Target, the medium/long-chain acyl-CoA thioesterase YigI from the Terrabacteria group: MSIERERLLQLLHRPRFHQFLGLQLEEAKEGYVKLRLPYRDDFLGDEGGTYIHGGVIASLIDVAGDFALITVYGRGLPTVDLRIDYLRPAQKGDLFAEAAVVKGGRTLGVADITVTNGAGKKIAVGRGLYSTAGT
Binder, the starting nanobody: EVQLVESGGGLVQPGGSLRLSCAASGFDDDVYRMSWVRQAPGKGLEWVSYIGVDSTFINYADSVKGRFTISRDNSKNTLYLQMNSLRAEDTASYYCARRDYGSGGPYVWGQGTLVTVSS

In silico complex, binder last:
Amino acid sequence: MSIERERLLQLLHRPRFHQFLGLQLEEAKEGYVKLRLPYRDDFLGDEGGTYIHGGVIASLIDVAGDFALITVYGRGLPTVDLRIDYLRPAQKGDLFAEAAVVKGGRTLGVADITVTNGAGKKIAVGRGLYSTAGT
Amino acid sequence: EVQLVESGGGLVQPGGSLRLSCAASGFDDDVYRMSWVRQAPGKGLEWVSYIGVDSTFINYADSVKGRFTISRDNSKNTLYLQMNSLRAEDTASYYCARRDYGSGGPYVWGQGTLVTVSS
């Protein structure tokens, strides 16, 4: 009946990088997704690390923004630009990204992303610009 | 201000066909996932079909699967519903609908077009 969670799960889990991250789909609806990044020690930012690496958080943001647009466009979209404000250090634990479409244009799509920890504390916010050319 | 305008409804015999159109009036440089929804006399709303922006993620309600075909032409900002093998239970007002990007507010939809399937 709908585009189904199953197709979104296939798209989310097929790339090897997404498999490396261990991304999970928590929620999806038109123009919106929530992803979970399960914690692993591999994500720490240094050898004696206390905090999750900012690059891992950026990767979570990038995928979440793309998938919010996928719920509307039905295909993966290349990233054009990604802007991130890191608001708090991310201590060990799962992270959640909520992404919502801001603009669905013929050549450019835009999504806003918020990353929270398991306690609901805001870790980072971002905005992703994705190419929708060929639409 | 953008308004959605449905057309193509009318009276048709069972087994017949109709093609509905939905056009956006006014300027809007966004493209949206689009839906068809219908309301039979005295009944609630029934989702009929939706189509993604690139004509992907096409889905139908079980009641119309195999008989109705949704399509779109983004160059004309137009949505279509081809209805074949029409039945009396397809009698309804048909609306096209979209949801503007952002907070997940209510659907934007038009005035509807009446389809009557009767002998």

Residues are numbered sequentially along each chain. The site on the target combines helix residues (Ile3, Glu4, Arg7 and Ile70 to Tyr73), a strand edge (Val101 to Gly104) and loop residues, among them Glu30, Gly74, Arg75 and Arg106. It therefore offers greasy patches, exposed backbone and charges of both signs. In the starting nanobody, Asp29 and Asp30 form salt bridges with target Lys103, and Arg33 forms one with target Glu30. Val53 pairs backbone to backbone with target Val72, as Val31 does with Gly104 and Gly102 with Val101. Phe57 packs against Ile3, Arg7, Ile70, Thr71 and Gly74, while Tyr101 covers Val72, Val101, Lys103 and Gly104. All structures and binding outcomes here are computed estimates, not measurements, and would need experimental confirmation.

The first variant carries Gly52Lys in CDR2. After this substitution, the predicted affinity for the target is far lower than that of the starting design, which remains the best design so far. Gly52 makes only marginal contact with target Val72, and the model finds no reliable placement for Lys52. A likely reason is that a charged side chain is poorly suited to a position beside a hydrophobic valine.

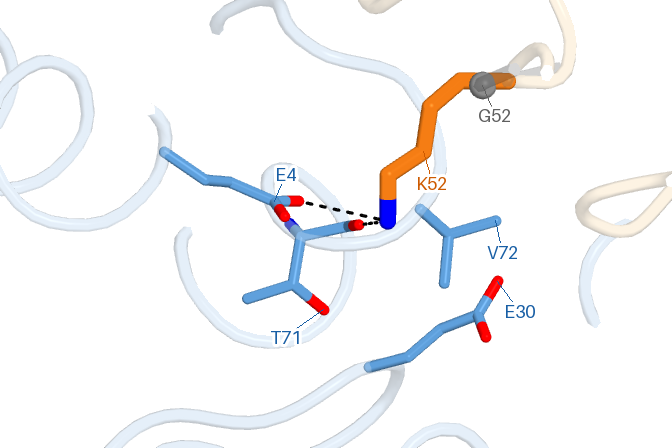
Close-up of Gly52Lys, with the old side chain in gray, the new one in orange and target residues Glu4, Glu30, Thr71 and Val72 in blue. Dashes in these pictures mark polar contacts in a single prediction; the description keeps to bonds found in a majority of the models.

The next variant carries Phe57Tyr, also in CDR2. With this substitution, the binder is predicted to hold the target more firmly, and Tyr57 is carried forward. Tyr57 packs on target Arg7, Thr71 and Gly74 but gives up Ile3 and Ile70, so its own contacts do not explain the gain. Changes nearby may contribute: Arg33 now hydrogen-bonds to the backbone of Thr71 and packs on Val72, and Asp54 pairs backbone to backbone with Tyr73. Against that, Thr56 loses its hydrogen bond to the backbone of Tyr73.

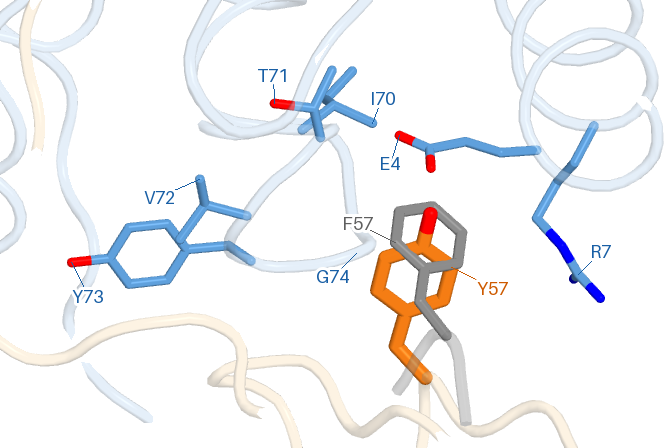
Close-up of Phe57Tyr with target residues Glu4, Arg7, Ile70, Thr71, Val72, Tyr73 and Gly74.

Three substitutions come together next: Asp29Glu and Arg33Asn in CDR1, and Asp54Thr in CDR2. This variant is scored against the best design so far, and its predicted binding is judged far worse, so none of the three is kept. Before the change, Asp29 bridges to target Lys103, Arg33 to Glu4 and Glu30, and Asp54 to Arg75. The new side chains have no dependable modelled position. Asn33 and Thr54 are uncharged and cannot form salt bridges, which may matter, but the trial does not separate the three effects.

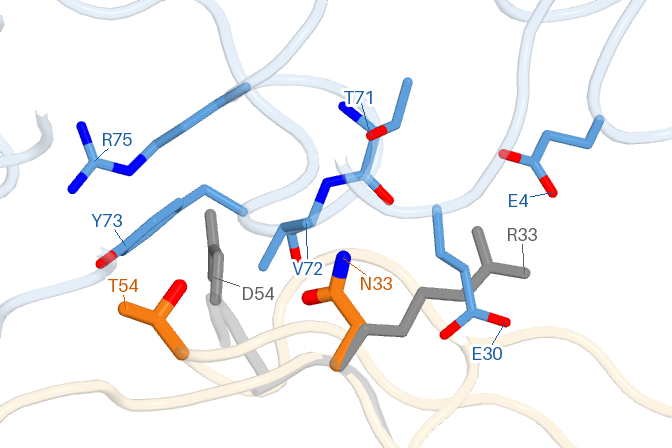
Close-up of Arg33Asn and Asp54Thr, laid onto the earlier design's pose, with target residues Glu4, Glu30, Thr71, Val72, Tyr73 and Arg75.

Val31Pro in CDR1 is then paired with Asp100Asn in CDR3. When they are introduced, the complex with the target is predicted to be much weaker, and the best design so far stands. Val31 packs on target Tyr73 and Arg106 and pairs through its backbone with Gly104, whereas Asp100 has no steady contact to lose. The modelled pose of the variant is too uncertain to compare. Proline's ring restricts the backbone, which may disturb the pairing at Gly104, though Asn100 cannot be excluded as a cause.

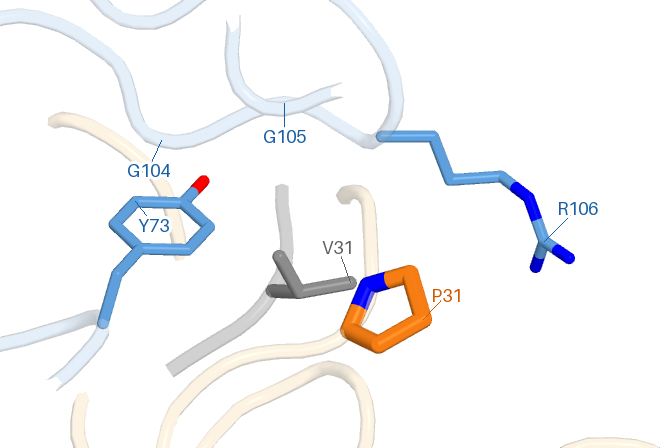
Close-up of Val31Pro with target residues Tyr73, Gly104, Gly105 and Arg106.

The following variant combines two CDR2 substitutions, Gly52Met and Asn59Trp. Its predicted binding surpasses that of the best design so far, and both changes are carried forward. Met52 packs on target Thr71, Val72, Tyr73 and Gly74, where Gly52 offered almost nothing. Trp59 gains no steady contact, and Asn59 had only a slight one with Ile3. The contacts therefore point to the large, nonpolar methionine, but the two substitutions are not tested apart.

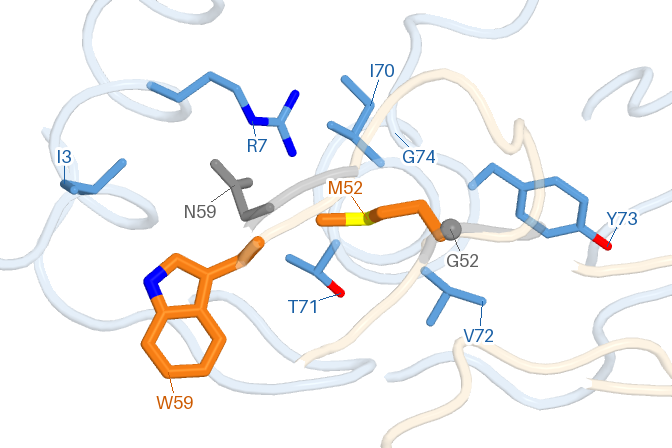
Close-up of Gly52Met and Asn59Trp with target residues Ile3, Arg7, Ile70, Thr71, Val72, Tyr73 and Gly74.

Two neighbors in CDR3 change next, Gly102Ser and Ser103Gly. Their predicted effect on target engagement is a large reduction relative to the best design so far, and neither is kept. Gly102 loses its backbone pairing with target Val101, and Ser102 puts no steady contact in its place. Position 103 has little contact with the target either before or after. The lost pairing may account for part of the decline, but the trial cannot say which substitution is responsible.

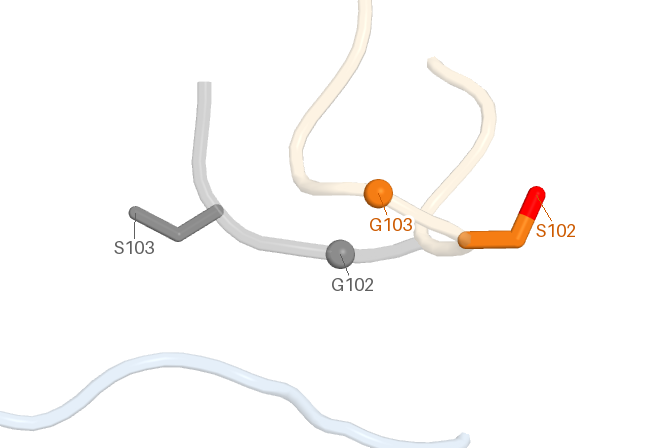
Close-up of Gly102Ser and Ser103Gly, with the old binder laid onto the new pose; no target residue is close enough to be drawn.

Asp54Thr returns, now with Tyr57Phe. After these substitutions, the predicted affinity for the target is about the same, and the best design so far is retained. Thr54 gives up the salt bridge with target Arg75, but it keeps the backbone pairing with Tyr73, adds a side-chain hydrogen bond to that residue's backbone, and packs on both. Phe57 packs on Ile3, Glu4 and Arg7, in place of Arg7 and Gly74. Elsewhere, Tyr101 loses its packing on Val72 and Val101. Gains and losses may roughly cancel.

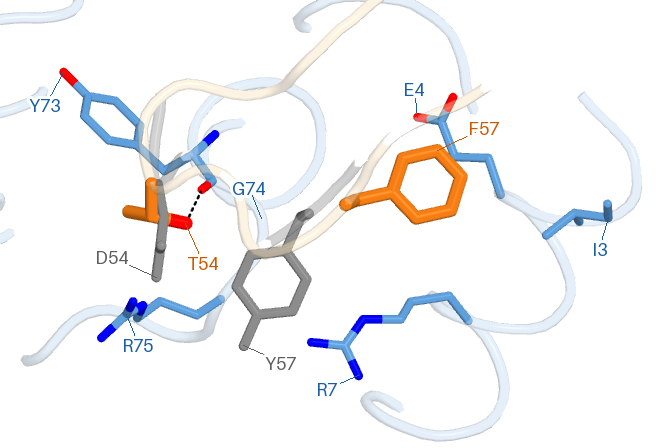
Close-up of Asp54Thr and Tyr57Phe with target residues Ile3, Glu4, Arg7, Tyr73, Gly74 and Arg75.

Asp30Glu in CDR1 is combined with Arg99Gln in CDR3. With these substitutions, the binder is predicted to hold the target far less firmly, and both are dropped. The binder's new Glu30 still packs on target Lys103 but loses the salt bridge to it, along with the contact to Gly104. Gln99 keeps only a trace of the packing that Arg99 has on the target's own Glu30. The longer acid may fit this spot less well, and glutamine lacks arginine's positive charge; their shares cannot be divided.

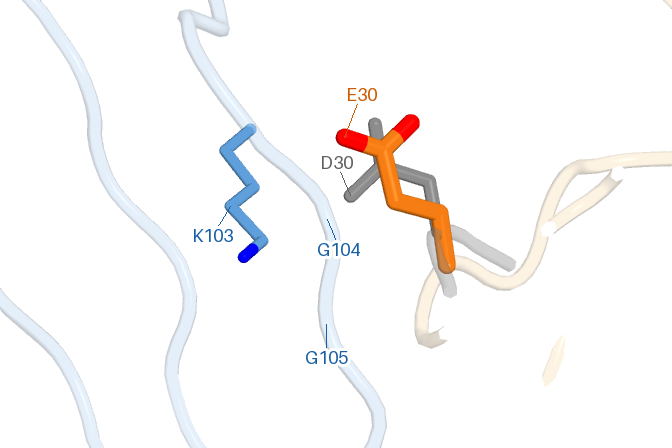
Close-up of Asp30Glu with target residues Lys103, Gly104 and Gly105.

The next variant has three substitutions: Met52Gln in CDR2, with Ser103Met and Tyr107Arg in CDR3. It is scored against the best design so far, and its predicted binding is judged far worse, so the design is unchanged. Met52 packs along target Thr71 to Gly74, and Tyr107 hydrogen-bonds to Glu30, while Ser103 hardly contributes. None of the replacements can be placed with confidence. Polar glutamine may be a poor substitute for nonpolar methionine, but the other two changes could equally be at fault.

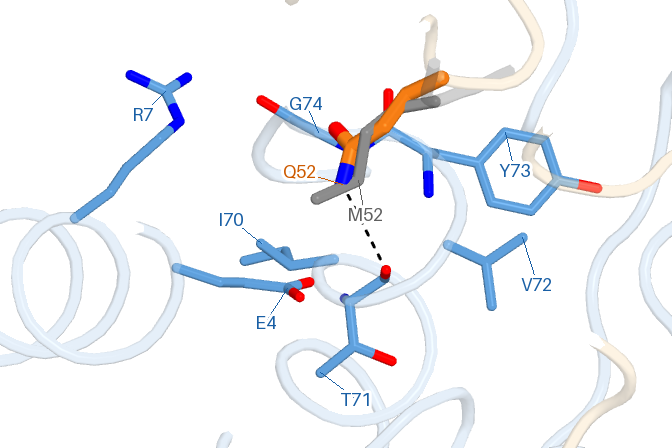
Close-up of Met52Gln with target residues Glu4, Arg7, Ile70, Thr71, Val72, Tyr73 and Gly74.

Val53Ala and Tyr57Pro in CDR2 are joined by Arg99Tyr in CDR3. When all three are introduced, the complex with the target is predicted to be essentially no different, and the best design so far is kept. Ala53 preserves both the backbone pairing with target Val72 and the packing on Val72 and Tyr73. Pro57 loses steady contact altogether, while Tyr99 still packs on Glu30. Arg33 loses its hydrogen bond to the Thr71 backbone, but Asp30 and Tyr101 each gain one to the backbone of Gly104, which may compensate.

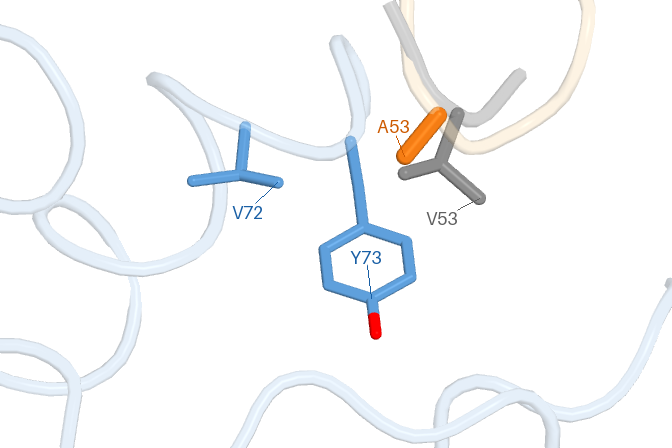
Close-up of Val53Ala with target residues Val72 and Tyr73.

Asp54Thr is now tried alone. Predicted binding by this variant trails that of the best design so far, and Asp54 stays. As before, Thr54 exchanges the salt bridge with target Arg75 for a hydrogen bond to the backbone of Tyr73. The loss of a charge pair is a plausible reason for the decline. Because the same substitution alongside Phe57 comes out level, phenylalanine may offset some of the cost.

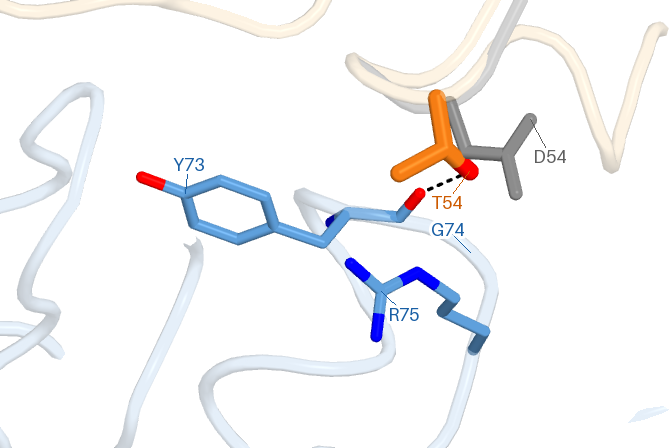
Close-up of Asp54Thr with target residues Tyr73, Gly74 and Arg75.

Tyr32Glu in CDR1, Tyr57Val in CDR2 and Gly104Leu in CDR3 are combined next. After these substitutions, the predicted affinity for the target is far lower, and none is kept. Glu32 packs on target Val72 but sits near Glu30, which carries the same negative charge. Val57 still packs on Arg7 and Gly74, and Leu104 only grazes Val101. Asp54 also loses its salt bridge with Arg75. Repulsion between the two acids is a likely contributor, though not an isolated one.

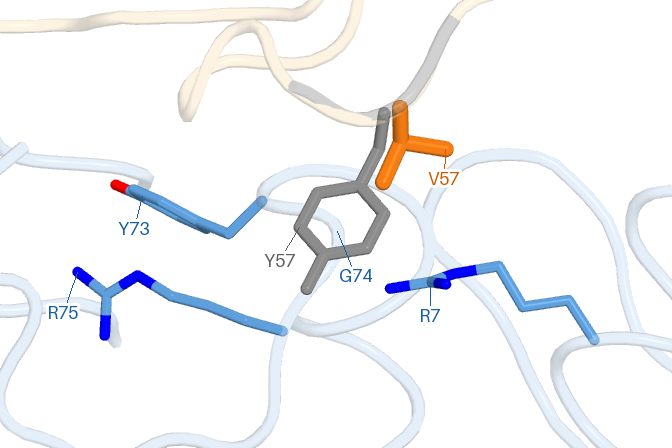
Close-up of Tyr57Val with target residues Arg7, Tyr73, Gly74 and Arg75.

Tyr101Thr in CDR3 is tested by itself. With this substitution, the binder is predicted to hold the target less firmly, and Tyr101 remains. Thr101 packs only on target Lys103, losing Val72, Val101 and Gly104, and the neighboring Gly102 loses its backbone pairing with Val101. Threonine is smaller and not aromatic, so it probably covers too little of this surface.

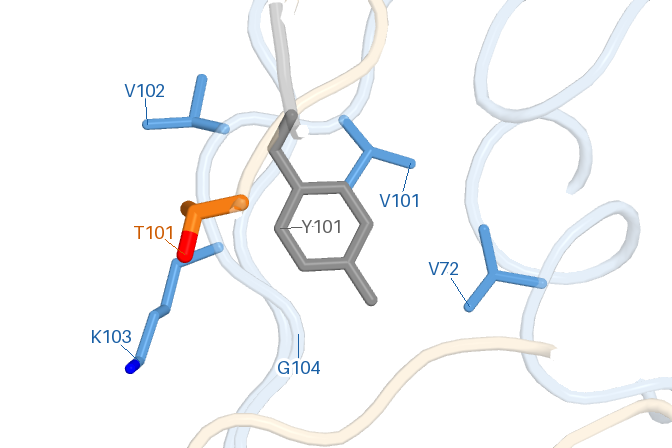
Close-up of Tyr101Thr with target residues Val72, Val101, Val102, Lys103 and Gly104.

Asp54Thr and Tyr57Phe reappear, this time with Gly102Ser. Predicted binding surpasses that of the best design so far, and all three substitutions are carried forward. Thr54 and Phe57 make the same contacts as in their earlier pairing, and Met52 also reaches target Glu4. Since that pair alone is about level, the comparison credits Ser102 in this setting. The contacts do not show why: Ser102 touches nothing steadily, and the backbone pairing with Val101 is lost.

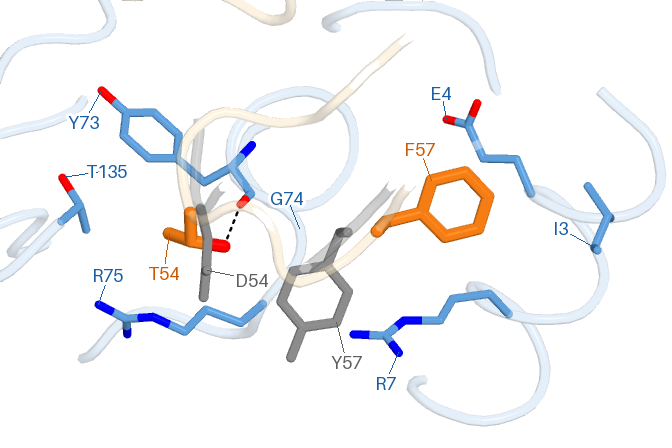
Close-up of Asp54Thr and Tyr57Phe with target residues Ile3, Glu4, Arg7, Tyr73, Gly74, Arg75 and Thr135.

Arg33Gln in CDR1 follows. Its predicted effect on target engagement is a large reduction relative to the best design so far, so Arg33 is retained. Arg33 forms a salt bridge with target Glu4, packs on Glu30 and hydrogen-bonds to the backbone of Thr71. Gln33 has no trustworthy modelled position. Being neutral, it cannot replace the salt bridge, which probably matters here.

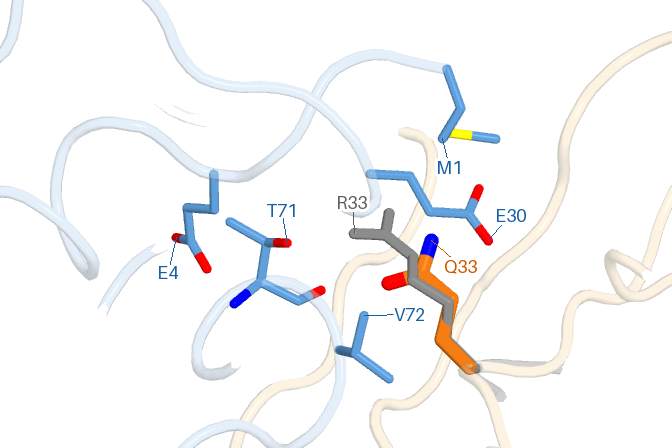
Close-up of Arg33Gln with target residues Met1, Glu4, Glu30, Thr71 and Val72.

The overall best is thus the variant with Thr54, Phe57 and Ser102, which also carries Met52 and Trp59. It is predicted to bind far better than the starting design, from which it differs at positions 52, 54, 59 and 102; position 57 is phenylalanine once more.
Best design: EVQLVESGGGLVQPGGSLRLSCAASGFDDDVYRMSWVRQAPGKGLEWVSYIMVTSTFIWYADSVKGRFTISRDNSKNTLYLQMNSLRAEDTASYYCARRDYSSGGPYVWGQGTLVTVSS

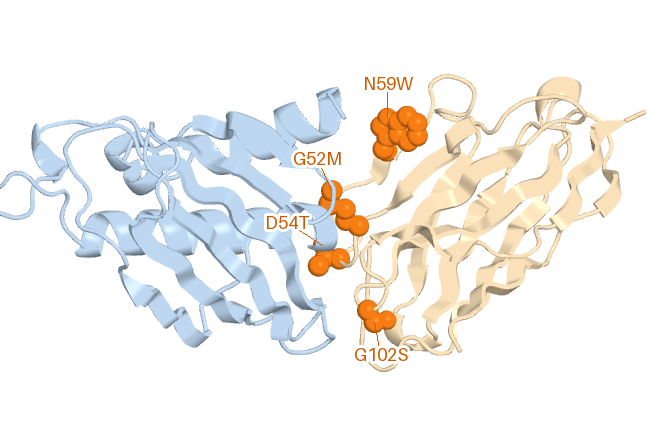
The whole complex of the best design, with the target in pale blue, the binder in pale orange and the side chains that differ from the start as orange spheres.

For this target, the predictions favor a binder that matches charge at the edges and packs nonpolar surface between them. Position 33 calls for arginine, facing target Glu4 and Glu30: glutamine alone fares far worse, as does a combination containing asparagine. Aspartates at 29 and 30 suit Lys103, and lengthening either to glutamate appears only in much weaker combinations. An acid at 32, close to Glu30, is best avoided.

At position 52, a large nonpolar side chain such as methionine looks favorable over Thr71 to Gly74, while lysine does not; glutamine is doubtful, having been tried only in company. Position 101 wants the broad aromatic surface of tyrosine. Position 57 accepts phenylalanine or tyrosine, and its importance is uncertain, since a combination containing proline holds level. Position 53 needs its backbone pairing with Val72, which alanine also preserves.

Other positions depend on their surroundings. Threonine at 54 is unfavorable alone but acceptable beside Phe57, and serine at 102 helps in that setting yet appears in a much weaker variant with Gly103. Proline at 31 is a risk where the backbone pairs with Gly104, although that too was tested only in combination.